A minibinder for a Lysobacter pythonis DUF4189 protein

The surface covered by the binder consisted mainly of target strands and neighbouring loops, with nonpolar side chains bordered by charged ones. It belonged to a DUF4189 domain-containing protein from Lysobacter pythonis, and the binder was a largely helical chain of 86 residues. All structures and binding effects described here came from computation rather than measurement.

Target sequence: MKKPYSINFLAILFFLGAASNQVAASPCPPGSVPIPGEGRCGAPAEASAIRSSSGSISSAPIRSEIWENRFGAVALGDGKGLGGVIEGARSEREARRTALSRCTQARCEVVSLVRNGCQAVASSNIGSGYGRAESERDAADEAMKNCLAQGGQCSVGYSGCSLPVRVR

Starting binder: MPPELRDSVRIAIRQLKKGYAYFFPASVLKGLIKYLREKGNKSAEEVEEFYRIFVSPSEAARAHLAAERPELFERLERILEELLEQ

Folding the sequences together gives this model.
């Protein structure tokens, strides 16, 4: 039942900007410029500071850090046995395959997958609940909530993260 | 130890440190037992005993075991840590 409120910090710009859309095809409103890598407008000094800290060719250097995606997956099946887990896989395909290969139950399927995030599993004698979030704690809390909604006595059986890795 | 098994053992140790003893660690024990037997490592017998303890009981019995016998989980964690050092 968590509902993030929508953030509409530029809705007024549609009423004032009768000539153009601010982000898509048109430049920012007068007096502001695009902030590289942030998808917003800001002060010219702010954009220049980013450019200066990045060196002489600043539009490309604003993304000089290179991050690789990391994937995690959980596989569960039916009956006795235990699920399979992998963290930090380099692709979704690798994450799915490895989680399945580690699953010792019958008819294992991938029940949770994350890219650059955290996930968790809570279980009871009735079933399992899953959670996915930017933090391990929030993922575990969501897994417990979803497991408890089924009416069982739940406990967290796994939590873990597959966060992106800086390679530059 | 093969890199995939080593990775799984590391993940299992982290779950044990959080008190999550039976969902993931037990599946890792099955692969670990096979590896240890192939190497003639006597630890295979002790790891197999843990496997029987953690996989055979119902989920309710495992939860009760965790409350009654926390030293078993501490011993398992220590064994896994020692095996990673090899």

Each step mutated the best design so far and was compared with it. Mutations always refer to the binder.

The first step, R14E, reversed a charge in helix 1, where the arginine formed a salt bridge with target E87. The variant ranked far worse and could not be placed confidently on the target. Glutamate probably turned an attraction into a repulsion.

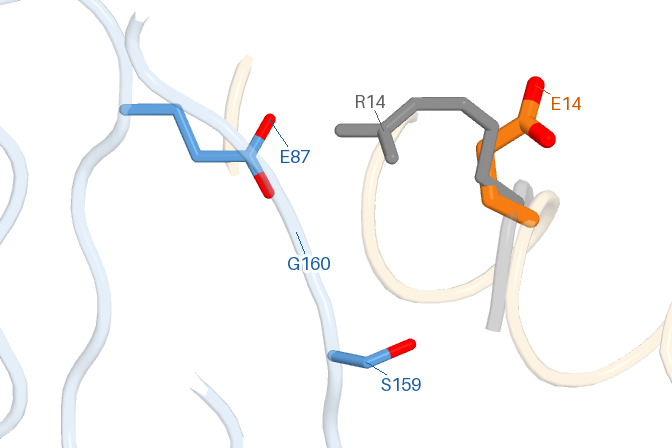
R14E is shown with target E87, S159 and G160, with the old side chain gray, the new one orange and target residues blue. Each close-up shows one of several predicted models, with close polar atoms joined by dashes; the discussion ignores those that don't recur across predictions.

E4L replaced a helix 1 glutamate that only grazed target R102. It was predicted to impair binding. Although the backbone of L4 hydrogen-bonded to R102, losing a negative charge near that arginine may have cost more.

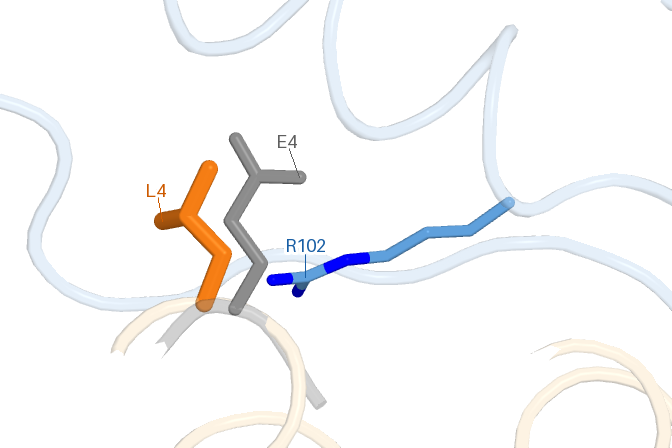
E4L is shown beside target R102.

K18L changed a helix 1 lysine that paired with target E136 and hydrogen-bonded to both the backbone and side chain of target S159. The mutation was predicted to be severely damaging, and no reliable pose emerged. Leucine has neither a charge nor a side-chain hydrogen-bond donor, which likely explained the loss.

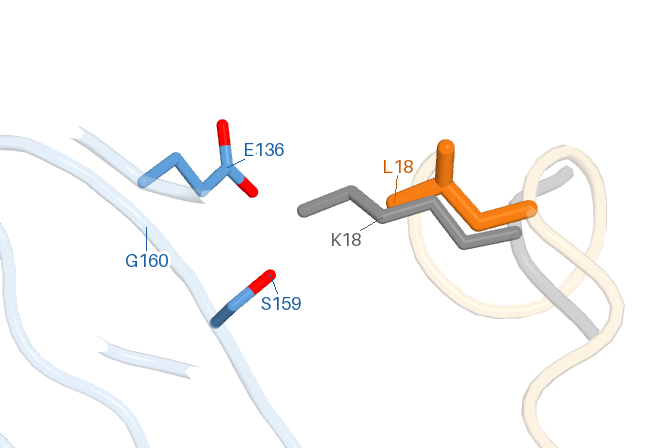
K18L is shown with target E136, S159 and G160.

Y22F/F23I/S58D came next. Loop residue Y22 hydrogen-bonded to target S155, F23 in helix 2 lay against target L76, G83, V121, G157 and Y158, and loop residue S58 had no lasting contact. The combination was predicted to be tolerated but was not kept. F22 merely brushed target L82, I23 retained only G157, and D58 stayed clear. A new hydrogen bond from binder S27 to the backbone of target R102 may have offset the losses.

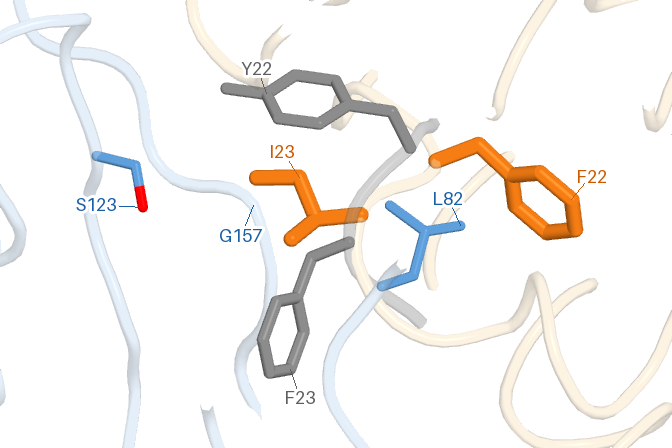
F23I and Y22F are shown with target L82, S123 and G157.

I11S put a small polar residue in helix 1, where isoleucine rested against target E87. It ranked much worse, with no dependable binding pose. Serine was probably too small and polar to replace that nonpolar packing.

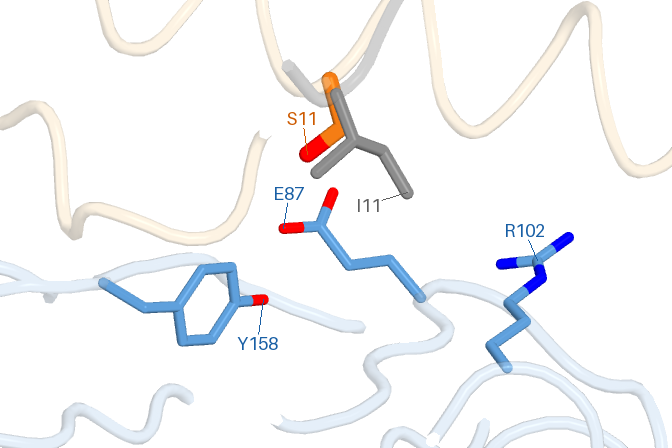
I11S is shown with target E87, R102 and Y158.

S8W enlarged a helix 1 serine that hydrogen-bonded to target R102. This step ranked worse. Tryptophan found no steady partner, so it apparently gave up a polar contact without adding useful packing.

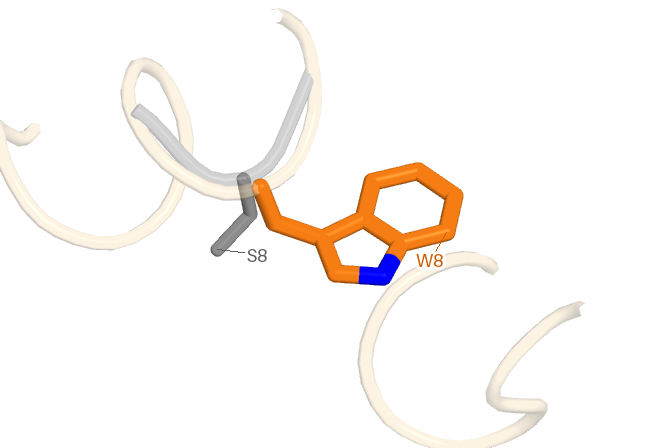
S8W is shown with no target residue near enough to draw.

In K30Y/S58Q/A67E, the helix 2 lysine had only skimmed target T104, while S58 and helix 4 residue A67 had no regular contact. The trio was predicted to improve binding greatly and became the best design so far. Y30 settled against target loop residues K80 and G81, while Q58 and E67 stayed off the target. The pose shifted, adding packing of binder D7 on target R102 and binder I11 on target V85 and Y158, and loosening some contacts of binder F23, A26 and E59. An aromatic ring plausibly suited this loop better than a lysine beside another lysine, but no mutation could be credited alone.

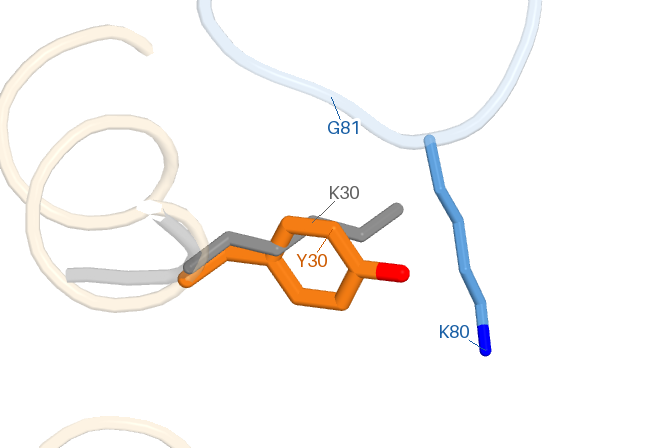
K30Y is shown against target K80 and G81.

A63V added bulk in helix 4, where alanine lightly touched target C154 and S155. The ranking was essentially unchanged, and alanine was retained. Valine made the same faint contacts, suggesting that this edge had room for either.

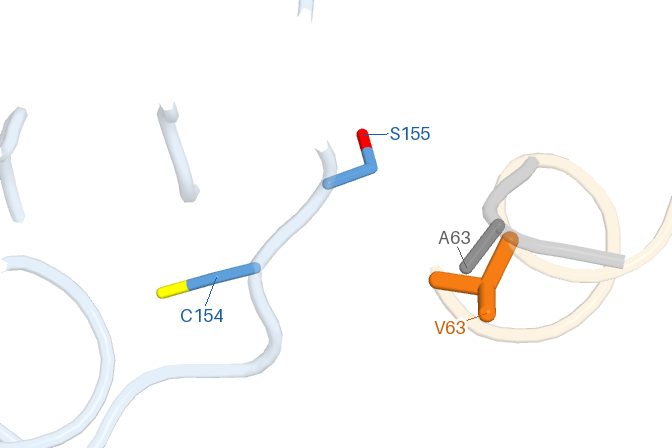
A63V is shown with target C154 and S155.

K18Q offered a neutral, polar replacement for the lysine that bridged target E136 and S159. It was predicted to impair binding sharply, leaving the pose uncertain. Glutamine can donate hydrogen bonds, so this result and K18L together pointed to a need for lysine's charge, and perhaps its reach.

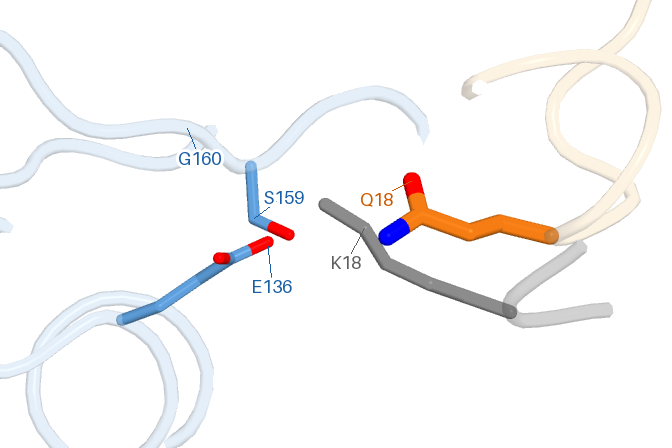
K18Q is shown with target E136, S159 and G160.

D7E/Q15N/E67M altered two helix 1 contacts and a helix 4 residue away from the target. D7 packed and paired with target R102, while Q15 lay on target Y158 and hydrogen-bonded to the S159 backbone. The variant ranked far worse. N15 kept glutamine's contacts and M67 made none, but E7 lost R102, and the shifted binder gave up some packing on target V85 and L82. The lost salt bridge was a plausible cause, though it was not tested separately.

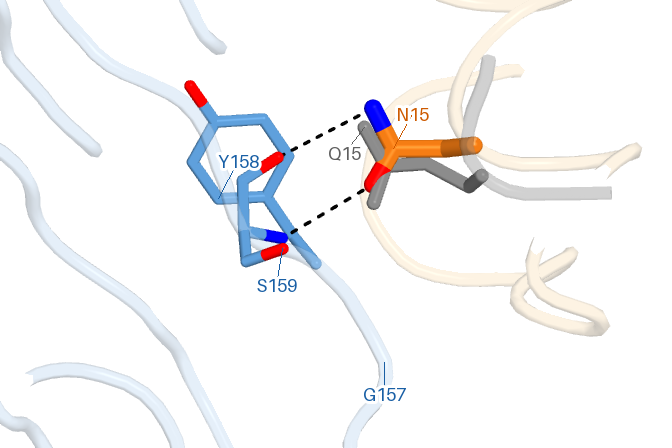
Q15N is shown with target G157, Y158 and S159.

F24I replaced the helix 2 ring that rested on target V85 and Y158. The prediction was for a large loss of binding. Isoleucine only grazed target L82, and the pose moved, costing binder D7 and I11 some packing. A shorter, branched side chain probably could not span the patch covered by the ring.

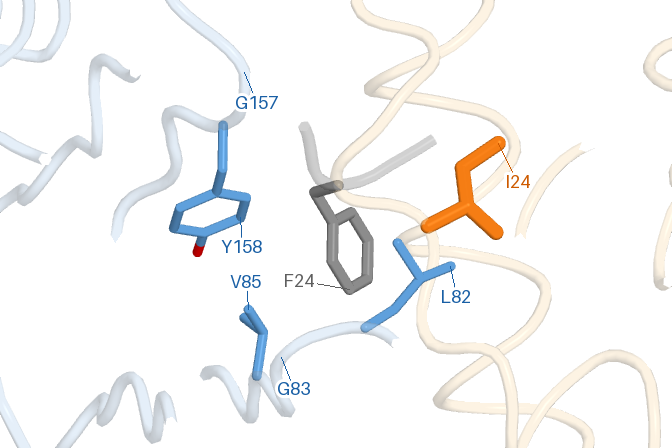
F24I is shown with target L82, G83, V85, G157 and Y158.

A21P/F23I/Q58D changed two loop residues without steady contacts, along with F23, which now lay on target L76. Together they were predicted to be highly damaging. P21 brushed target V156, I23 brushed target L82, and D58 touched nothing consistently. In the shifted pose, binder I11 left target V85 and Y158. Proline may have constrained the loop, or the smaller residue 23 may have mattered here, although F23I had been tolerated in another combination.

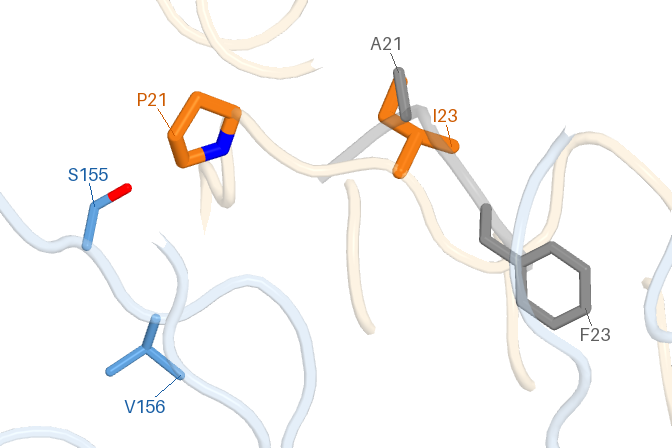
F23I and A21P are shown with target S155 and V156.

Y20L removed a loop tyrosine that stretched across target V156, G157 and Y158. It ranked considerably worse. Leucine reached only V156, and binder F24, S27 and Y30 each lost a contact as the pose moved. The broad ring likely lay well over the strand at glycine and helped position helix 2.

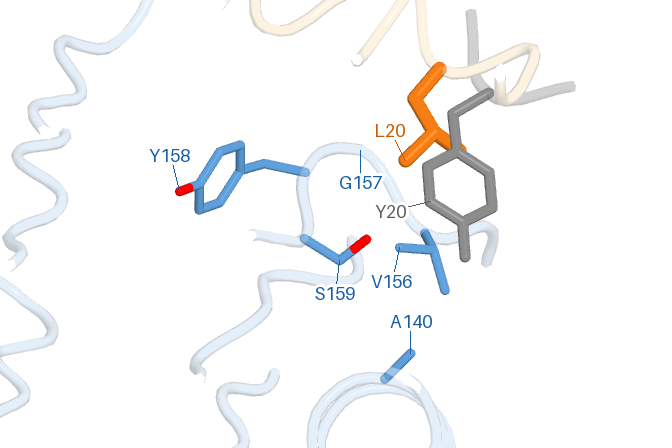
Y20L is shown with target A140, V156, G157, Y158 and S159.

A60V enlarged a helix 4 alanine that just reached target Q153. It was predicted to be advantageous and was carried forward. V60 had no steady target contact in this model, though binder F24 gained packing on target G83. Any benefit was probably indirect.

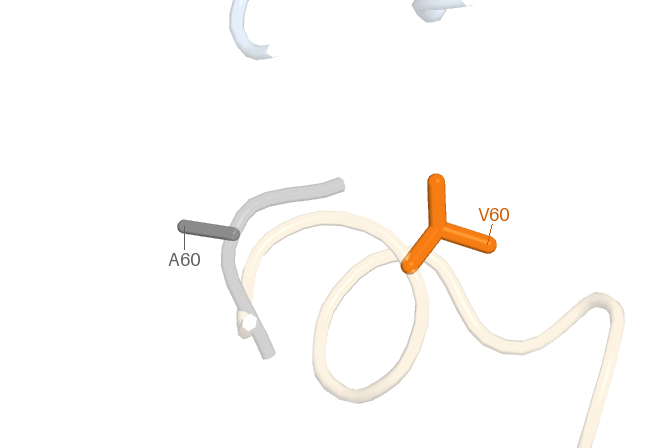
A60V is shown with no target residue close enough to include.

D7E/V28M/Y30K changed the aspartate paired with target R102 and two helix 2 residues, V28 on target L82 and Y30 on target K80 and G81. The set was predicted to impair binding heavily. M28 and K30 lost their footholds, and the shifted pose put E7 near the like charge of target E87. Binder F23 gained packing while I11 lost some. Repulsion and lost loop contacts could both have contributed.

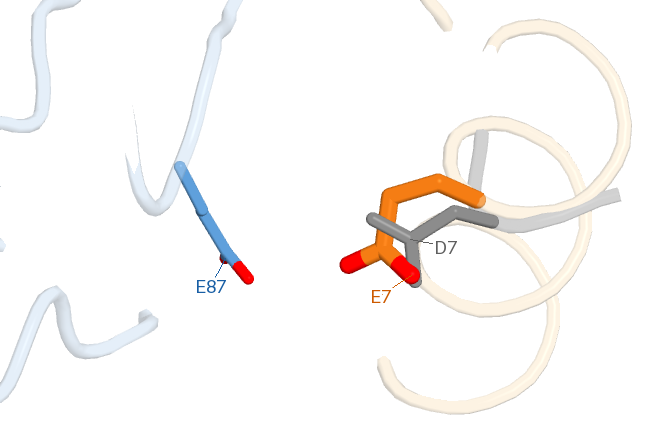
D7E is shown near target E87.

E77L replaced a helix 5 glutamate with no steady target contact. The variant ranked far worse. Leucine also stayed off the target, while binder Y30 lost target K80 and binder R14 gained a hydrogen bond to the target S159 backbone. These small changes did not explain so large a drop.

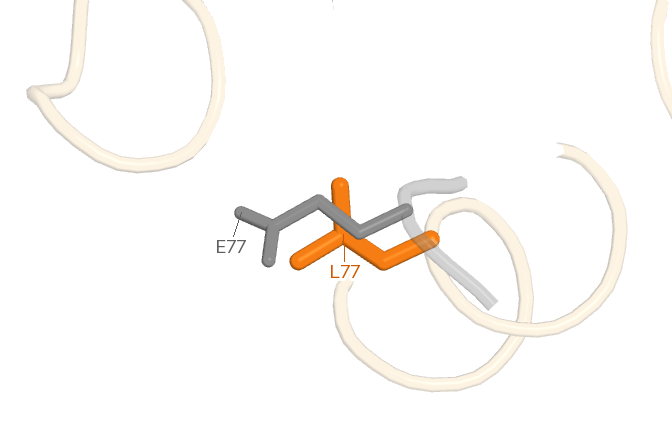
E77L is shown with no target residue within drawing range.

Q58D, on its own this time, added a negative charge at a loop position that had no regular target contact. It was predicted to improve binding and became the best design so far. D58 remained clear of the target, but binder P25 gained packing on target G157. Aspartate may have steadied the start of helix 4, although the contacts did not establish a cause.

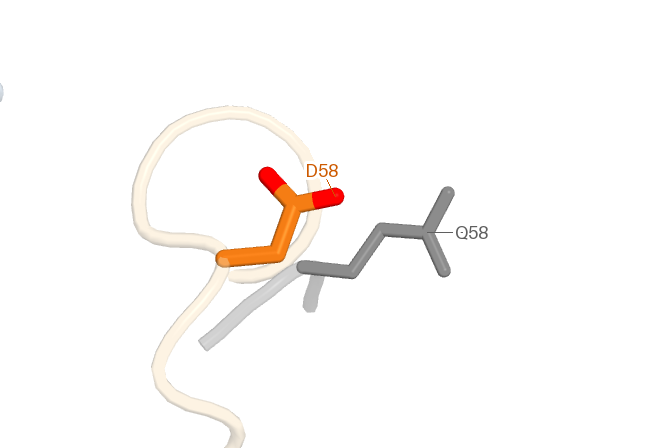
Q58D is shown with no target residue nearby to draw.

R14Y put an aromatic ring in place of the arginine paired with target E87. It was predicted to be very damaging and yielded no trustworthy pose. Since both an acid and a neutral ring fared badly here, the positive charge was probably what mattered.

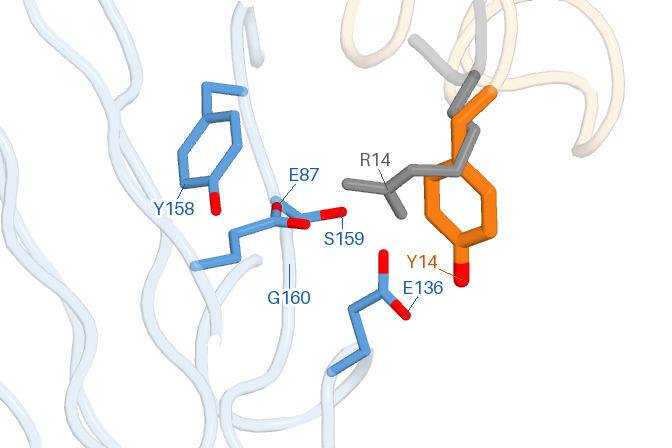
R14Y is shown with target E87, E136, Y158, S159 and G160.

The best design overall carried K30Y/S58D/A60V/A67E relative to the start. It ranked far better than the starting binder, and its interface was predicted with confidence.

Final binder: MPPELRDSVRIAIRQLKKGYAYFFPASVLYGLIKYLREKGNKSAEEVEEFYRIFVSPDEVARAHLAEERPELFERLERILEELLEQ

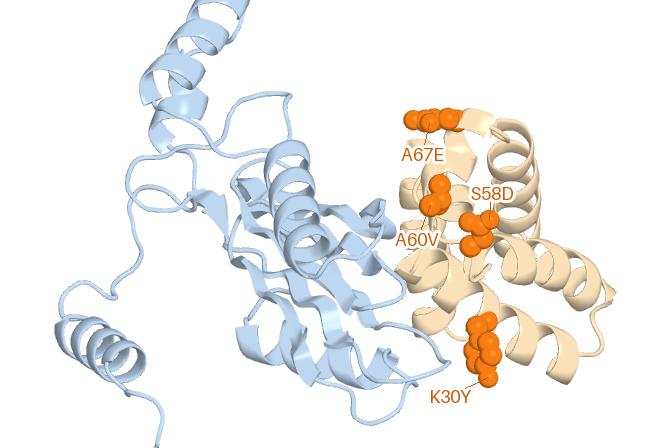
The final complex is shown with the target pale blue, the binder pale orange and side chains that differ from the start as orange spheres.

The predictions favored a helix 1 that complemented the target's charges, with binder R14 facing target E87, K18 facing E136 and S159, and the acidic E4 and D7 facing R102. They also favored nonpolar bulk at binder I11 and aromatic rings at Y20 and F24, together covering target V85 and the V156 to Y158 strand. Binder Y30 on target K80 and G81 belonged to the preferred arrangement, though the evidence for it and for D7 came from combined mutations. Valine at binder 60 and aspartate at 58 were each favored in single steps, and in the final model this region met target N125 and Q153, chiefly through binder E59.

The predictions argued against removing the positive charge at binder 14 or 18, shrinking 11, replacing the rings at 20 or 24 with aliphatic side chains, and placing leucine at 4 or tryptophan at 8. They also favored keeping binder E77, even though it made no steady contact with the target.